Designing a minibinder for a phosphotyrosine phosphatase domain

This site poses a mixed chemical problem: its loops and helices set acidic and basic side chains among threonines, glycines and exposed hydrophobic groups, and one small binder must fit against them all. The target is a phosphotyrosine protein phosphatase I domain-containing protein from Chloroflexota.

Target sequence: MPSVLFVCTGNLHRSPMAEYFFKDKIGQNPAWQIASAGTYTRNGLPTTPEVITVMNQYGINARNHRSQEINRILLENYNLILCLASNHKEALQAEFPDLAERIFLLSEMGGKTVDVEDPIGGPMLEFQAAAREINEYLTTGFERIVELAG

Starting binder: MSEEEKREAGKEFAEWLESEIKKAKTKEEIIDIFLKLMIMANRLIRYGVDLDVIERGLKKFKELLEKNPVGGKEDMIKEVDKVLKKIEKKRQ

Backbone model:
Amino acid sequence: MPSVLFVCTGNLHRSPMAEYFFKDKIGQNPAWQIASAGTYTRNGLPTTPEVITVMNQYGINARNHRSQEINRILLENYNLILCLASNHKEALQAEFPDLAERIFLLSEMGGKTVDVEDPIGGPMLEFQAAAREINEYLTTGFERIVELAG
Amino acid sequence: MSEEEKREAGKEFAEWLESEIKKAKTKEEIIDIFLKLMIMANRLIRYGVDLDVIERGLKKFKELLEKNPVGGKEDMIKEVDKVLKKIEKKRQ
Repeated sequence: MPSVLFVCTGNLHRSPMAEYFFKDKIGQNPAWQIASAGTYTRNGLPTTPEVITVMNQYGINARNHRSQEINRILLENYNLILCLASNHKEALQAEFPDLAERIFLLSEMGGKTVDVEDPIGGPMLEFQAAAREINEYLTTGFERIVELAG
Repeated sequence: MSEEEKREAGKEFAEWLESEIKKAKTKEEIIDIFLKLMIMANRLIRYGVDLDVIERGLKKFKELLEKNPVGGKEDMIKEVDKVLKKIEKKRQ
């Protein structure tokens, strides 16, 4: 069963955008397991109004997102783990070295090695820029993501 | 923002953060401080609040993290360091 988990720190901005963009690209395909999580967060937090607004501009409803913190059981359920920034990748690889082969930076799927900056506390323009960048990496990296997820 | 509003915002930030750091005992409390700190620090930088006040707060939070080594500590430190670098660039 193809599976991908998107990871950032808080699971409030970047990784929910990635999760919902990818769900939209796959369509309503029940064979896929798609989720997001945070390296250091609380369970059950909603995403922010800025993310909801930006995702609505793409026709995507993210209102039902609820944050979750990573743990070994969660990570073991996904064939591919995509981190929004290098500090997330490094943290996961250090704590879970046996899963390192599953853990990549999102931008690596499209042949780059760059972080998606956290728009937290910034103006709407920064949320829009993060969304655009994430969507681009998911588009350019789509084939590789599908291969690695499953 | 007026200069008076900037000064008041910096004072409120510093007082809030000092109070929260003194009270923090659990991982959940530290996460709550972290999330709000990231929002406030980035907003205050954008509004032109005194960068020294913001920087001192960020450094005090890093000291709190040093005393509470939980999984993800380096990740949070790196997120705070990104904001400190933003302050450094803005001073140029």

Every structure and every verdict on binding here comes from computation, not experiment. Each mutant is made from, and compared with, the parent sequence, meaning the best design so far. All changes are in the binder.

1. Problem: What does Lys82Glu, a charge reversal in helix 4, do? Solution: It is predicted to weaken binding greatly and is discarded. Binder Lys82 hydrogen-bonds to target Asn87, despite lying near the target's positive Arg14. Glutamate finds no lasting partner, and some packing against target Tyr40 and Arg42 is lost. Repulsion from the target's nearby Asp115 and Glu117 may contribute.

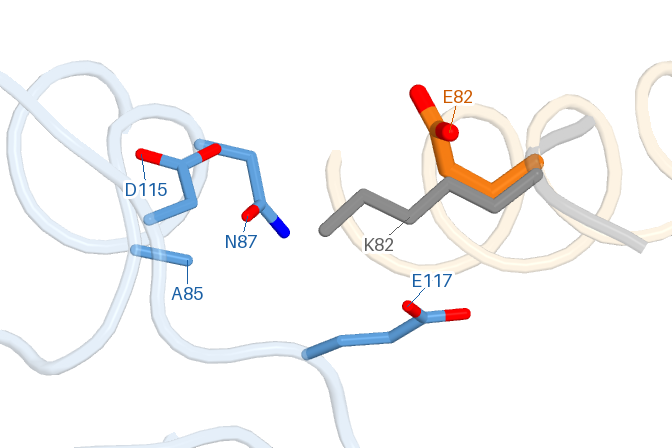
Lys82Glu near target Asn87, Asp115 and Glu117, with the old side chain gray, the new one orange and target residues blue. Dashes in these pictures mark polar contacts in a single prediction; the description keeps to bonds found in a majority of the models.

2. Problem: How does Glu79His, also in helix 4, fare? Solution: The predicted effect is negative, so glutamate stays. Binder Glu79 forms a salt bridge with target Arg14 and hydrogen bonds with target Thr9 and Asn87. Histidine rests against that threonine and bonds to target Asp118 instead, which probably cannot repay the loss of the charged network.

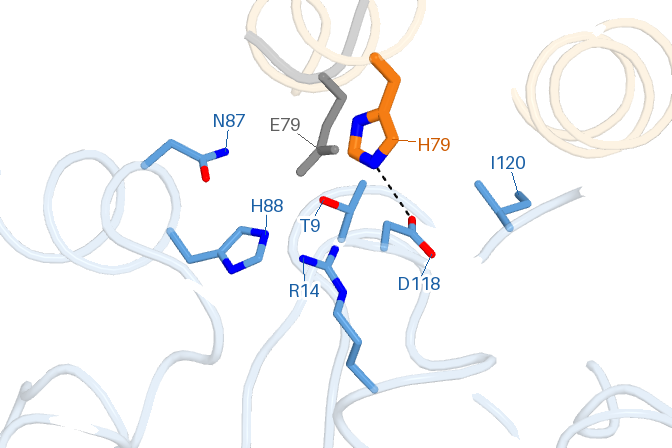
Glu79His among target Thr9, Arg14, Asn87 and Asp118.

3. Problem: What follows from Asp75Ile in helix 4? Solution: The predicted effect is strongly negative, and the parent sequence stands. Binder Asp75 hydrogen-bonds to target Thr9, Thr39 and Asn87. Isoleucine touches target Thr39 and Ala91, but its hydrocarbon side chain accepts no hydrogen bonds, probably leaving those polar groups unsatisfied.

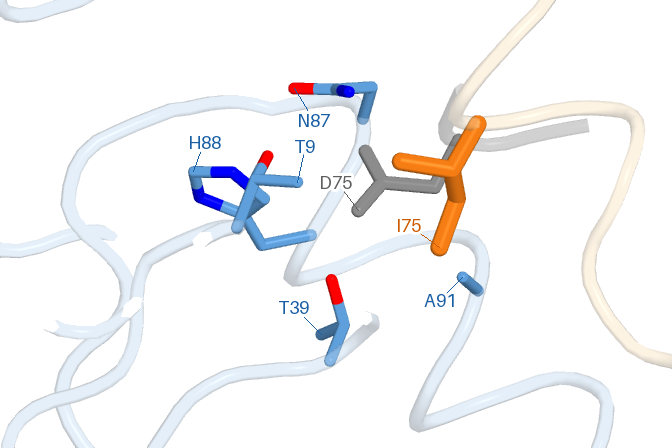
Asp75Ile beside target Thr9, Thr39, Asn87 and Ala91.

4. Problem: What about a smaller side chain there, Asp75Ala? Solution: Predicted binding is much weaker, and aspartate is retained. The mutant cannot be placed reliably on the target, so its contacts are unknown. Since alanine adds no bulk, the missing carboxylate is the likelier cause.

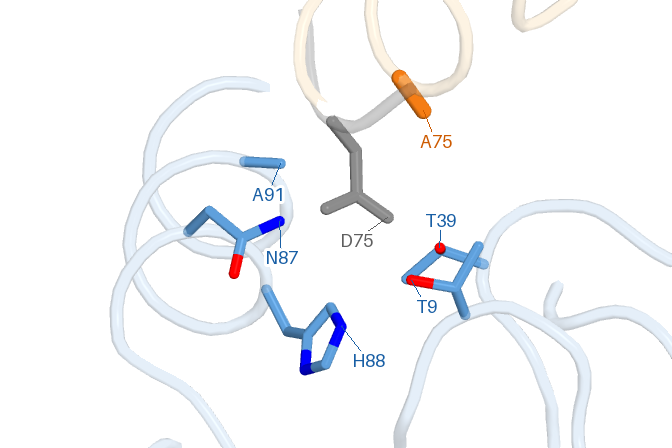
Asp75Ala with target Thr9, Thr39 and Asn87.

5. Problem: How does Phe34Tyr in helix 2 affect the design? Solution: It is predicted to strengthen binding and joins the parent sequence. Either ring lies against target Thr9. Elsewhere, binder Glu79 gains a hydrogen bond to target His88, and binder Glu28 meets target Arg42. The added hydroxyl shows no bond of its own to the target, so the benefit may be indirect.

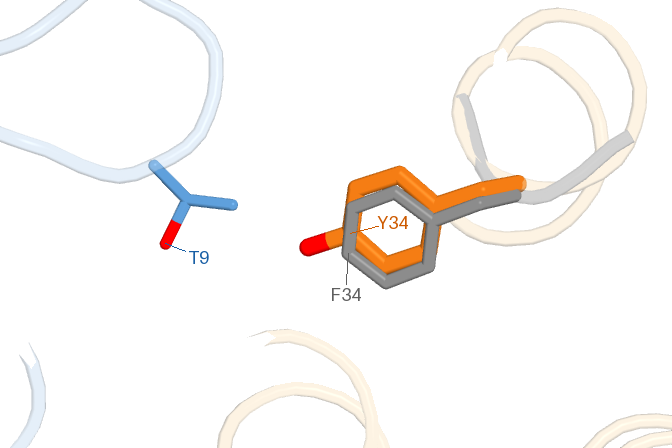
Phe34Tyr next to target Thr9.

6. Problem: What does Asn42His + Arg43Leu + Lys78Arg do across helices 2 and 4? Solution: The predicted effect is large and negative, and none of the changes is kept. Histidine loses binder Asn42's hydrogen bond to the backbone of target Ile120, while leucine gives up contact with target Gly121. The new arginine preserves lysine's contacts with target Asn87 and Glu90. A looser hold on the target's loop is plausible, though no change is tested alone.

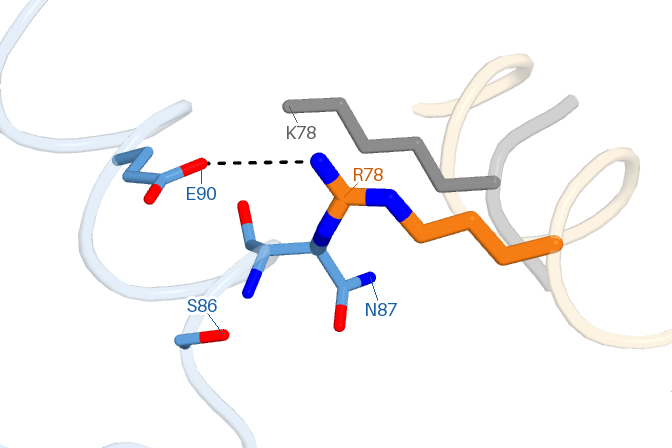
Lys78Arg with target Ser86, Asn87 and Glu90.

7. Problem: What happens with Lys27Ile in helix 2? Solution: It is predicted to weaken binding sharply and is dropped. Binder Lys27 lies along target Tyr40 and pairs its charge with target Glu69. Isoleucine cannot form that salt bridge, which may be why no dependable docking arrangement emerges.

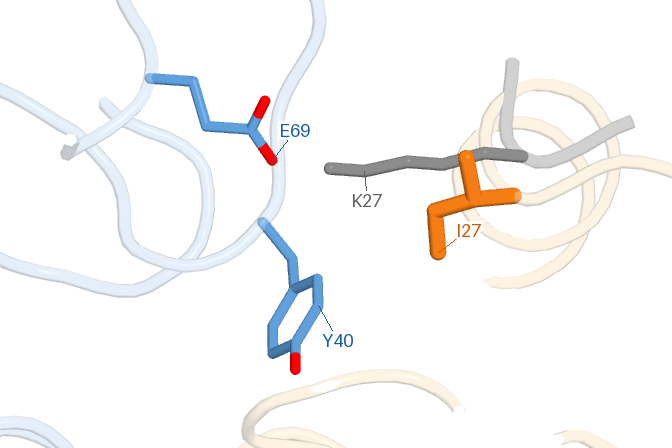
Lys27Ile near target Tyr40 and Glu69.

8. Problem: How does Ile39Lys + Arg46Tyr + Met76Gln, in helices 2 and 4, compare? Solution: The predicted effect is positive, and all three are carried forward. Each position keeps its target neighbors: Ile120 and Gly121 for the lysine, Pro123 for the tyrosine and Tyr40 for the glutamine. Binder Arg43 gains a hydrogen bond from its backbone to that of target Gly121, and binder Glu79 no longer sits close to the target's like-charged Asp118. These shifts may explain the gain, but no single change can be credited.

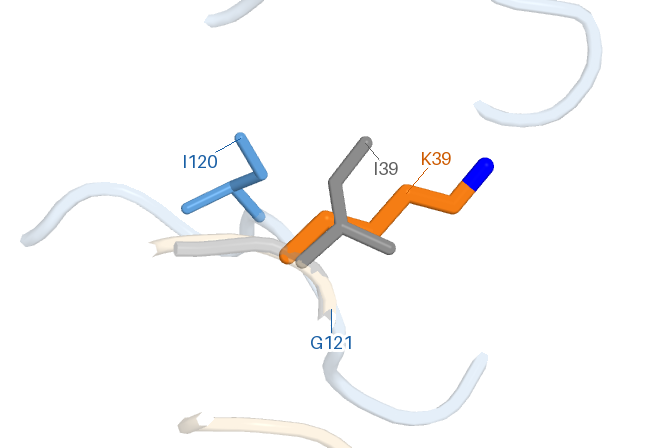
Ile39Lys beside target Ile120 and Gly121.

9. Problem: What does an aromatic ring do in Asp75Phe? Solution: The change is predicted to weaken binding and is not adopted. Hydrogen bonds to target Thr39 and Asn87 give way to contact with target Ala91. Binder Glu79 also loses its links to target Arg14 and His88, suggesting that the disturbance spreads along helix 4.

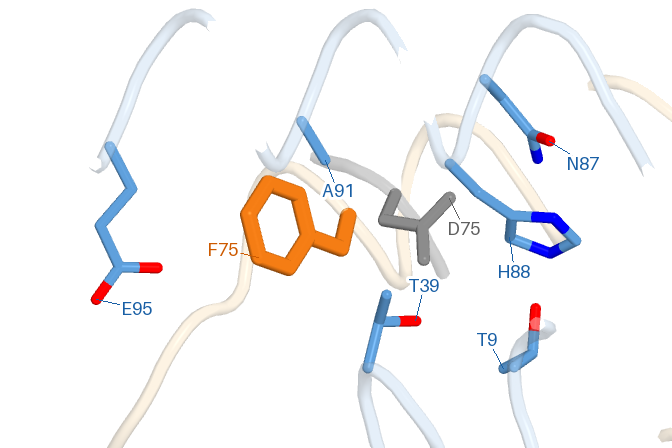
Asp75Phe among target Thr39, Asn87, His88 and Ala91.

10. Problem: What comes of Tyr46Phe + Lys78Ile, in helices 2 and 4? Solution: The predicted effect is neutral, leaving the parent sequence in place. Phenylalanine covers target Pro123 as tyrosine does. Isoleucine still touches target Asn87 but forfeits the salt bridge to target Glu90. Both the hydroxyl and that bridge seem dispensable, unless the two changes offset each other.

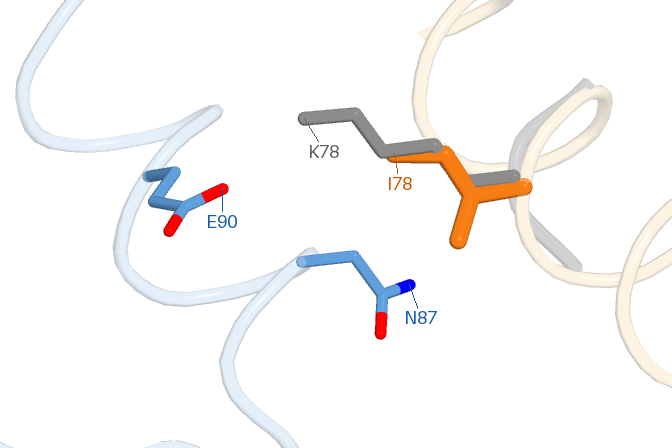
Lys78Ile near target Asn87 and Glu90.

11. Problem: How does Lys27His + Leu35Lys + Lys78Met, on the same helices, turn out? Solution: Predicted binding falls steeply, and the mutant is set aside. No trustworthy complex is obtained. The changes remove the lysines that pair with target Glu69 and Glu90, and put a charge where leucine meets target Leu12. The earlier mutants make binder positions 27 and 35 likelier causes than 78, without proving it.

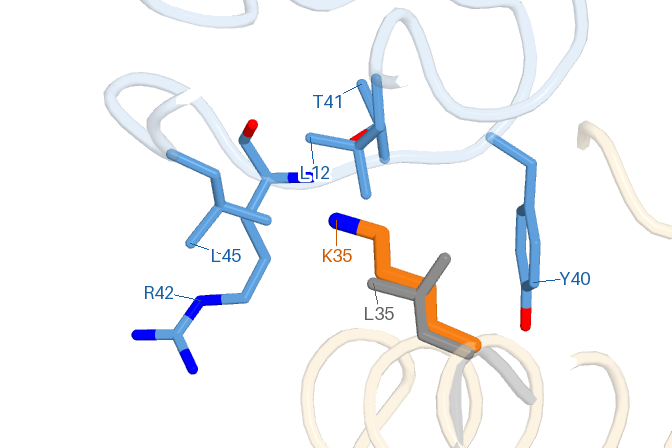
Lys35 of the Leu35Lys change, overlaid on the parent's pose, near target Leu12, Tyr40, Thr41, Arg42 and Leu45.

12. Problem: What is the effect of Leu35Phe + Lys89Arg, in helices 2 and 4? Solution: The pair is predicted to strengthen binding and enters the parent sequence. Leucine reaches only target Leu12, whereas phenylalanine spans target Gly10, Leu12 and Thr41. Binder position 89 makes no persistent contact with either side chain. Fuller packing by the ring is a reasonable explanation, although the two changes are not separated.

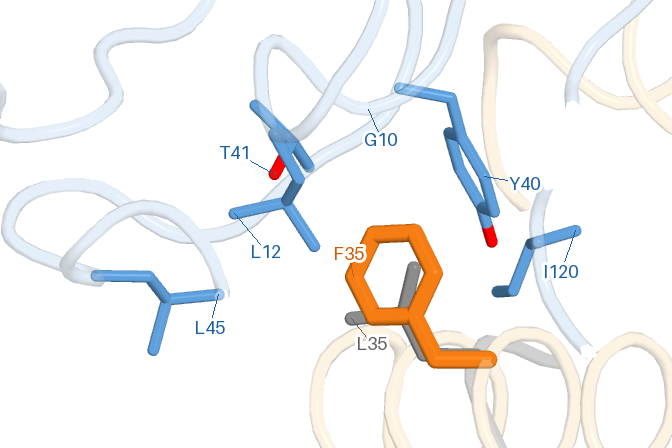
Leu35Phe with target Gly10, Leu12 and Thr41.

13. Problem: What does Pro69Phe + Asp75Phe, in a loop and helix 4, produce? Solution: A strongly negative predicted effect rules it out. Binder position 69 has no stable target contact before or after. The ring at binder position 75 touches target Thr39, Tyr40 and Ala91, but aspartate's hydrogen bonds vanish, as does the one from binder Glu79 to target Asn87. Packing again seems a poor substitute.

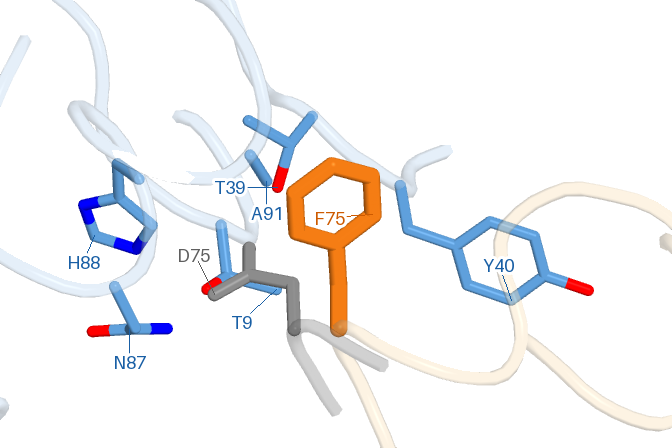
Asp75Phe near target Thr9, Thr39, Tyr40, Asn87 and Ala91.

14. Problem: How does Asp75Phe alone behave in this parent sequence? Solution: It is predicted to weaken binding greatly, so aspartate remains. Contacts with target Thr39 and Ala91 replace hydrogen bonds to target Thr9, Thr39 and Asn87. The other contacts hold, which points to the lost bonds and shows that the penalty needs no loop change.

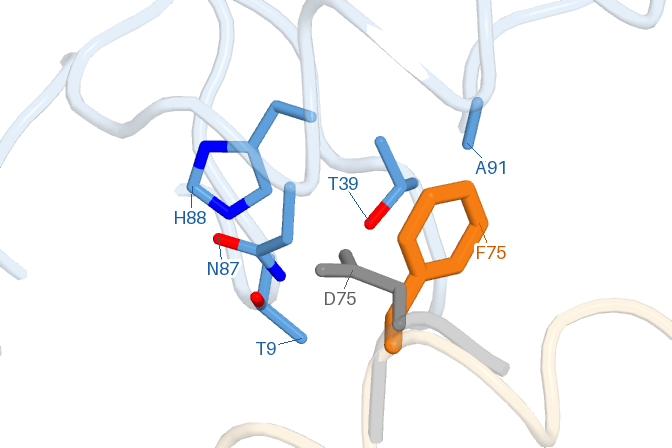
Asp75Phe beside target Thr9, Thr39, Asn87 and Ala91.

15. Problem: What about Ala24Gly + Asp75Phe, which includes a different loop? Solution: The predicted effect is again strongly negative, and neither change is kept. Neither alanine nor glycine engages the target steadily. Phenylalanine trades the same hydrogen bonds for packing against target Thr39, Tyr40 and Ala91, while binder Phe35 slips off target Thr41. Glycine's flexibility apparently offers no rescue.

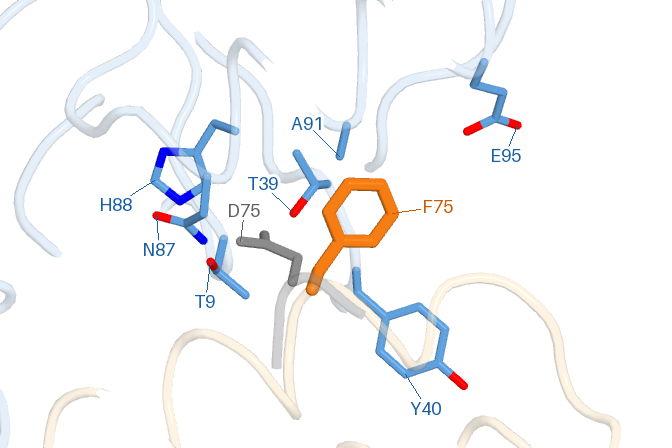
Asp75Phe with target Thr9, Thr39, Tyr40, Asn87, Ala91 and Glu95.

16. Problem: What does trimming a helix 2 side chain with Arg43Ala do? Solution: Predicted binding is essentially unchanged, and the parent sequence stays. The hydrogen bond to target Gly121 runs between backbones, so alanine makes it too, which probably explains the tolerance.

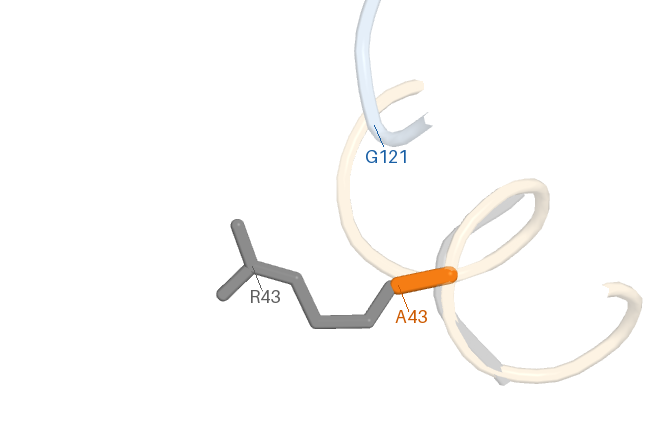
Arg43Ala next to target Gly121.

The best design carries Phe34Tyr + Leu35Phe + Ile39Lys + Arg46Tyr + Met76Gln + Lys89Arg. Its interface is modelled with confidence, and its predicted binding is far better than that of the start.

Final binder: MSEEEKREAGKEFAEWLESEIKKAKTKEEIIDIYFKLMKMANRLIYYGVDLDVIERGLKKFKELLEKNPVGGKEDQIKEVDKVLKKIERKRQ

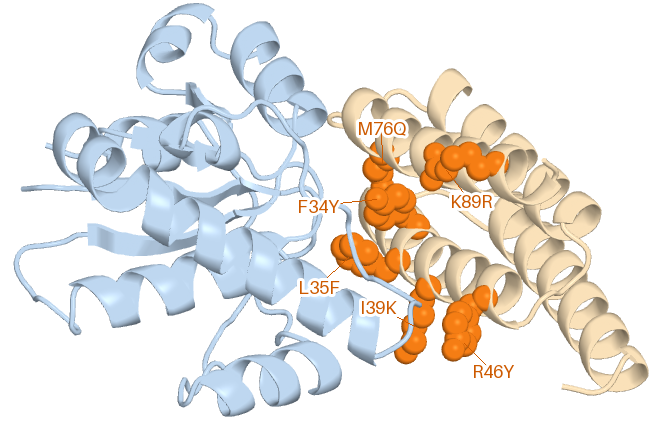
The whole final complex, with the target pale blue, the binder pale orange and side chains that differ from the start as orange spheres.

Against this target, the predictions favor a polar anchor on binder helix 4. It consists of aspartate at 75 for target Thr9, Thr39 and Asn87, glutamate at 79 for target Arg14 and its polar neighbors, and lysine at 82 for target Asn87 and Asp115.

On binder helix 2, they favor lysine at 27 for target Tyr40 and Glu69, and tyrosine at 34 beside target Thr9. With less certainty, because the evidence comes from combined changes, they favor phenylalanine at 35 over target Leu12, asparagine at 42 for the backbone of target Ile120, and an aromatic ring at 46 on target Pro123. Binder positions 43 and 78 appear more tolerant.

The predictions argue against nonpolar side chains at binder position 75, whether small or large, against removing the charge at 27 or 79, and against reversing it at 82.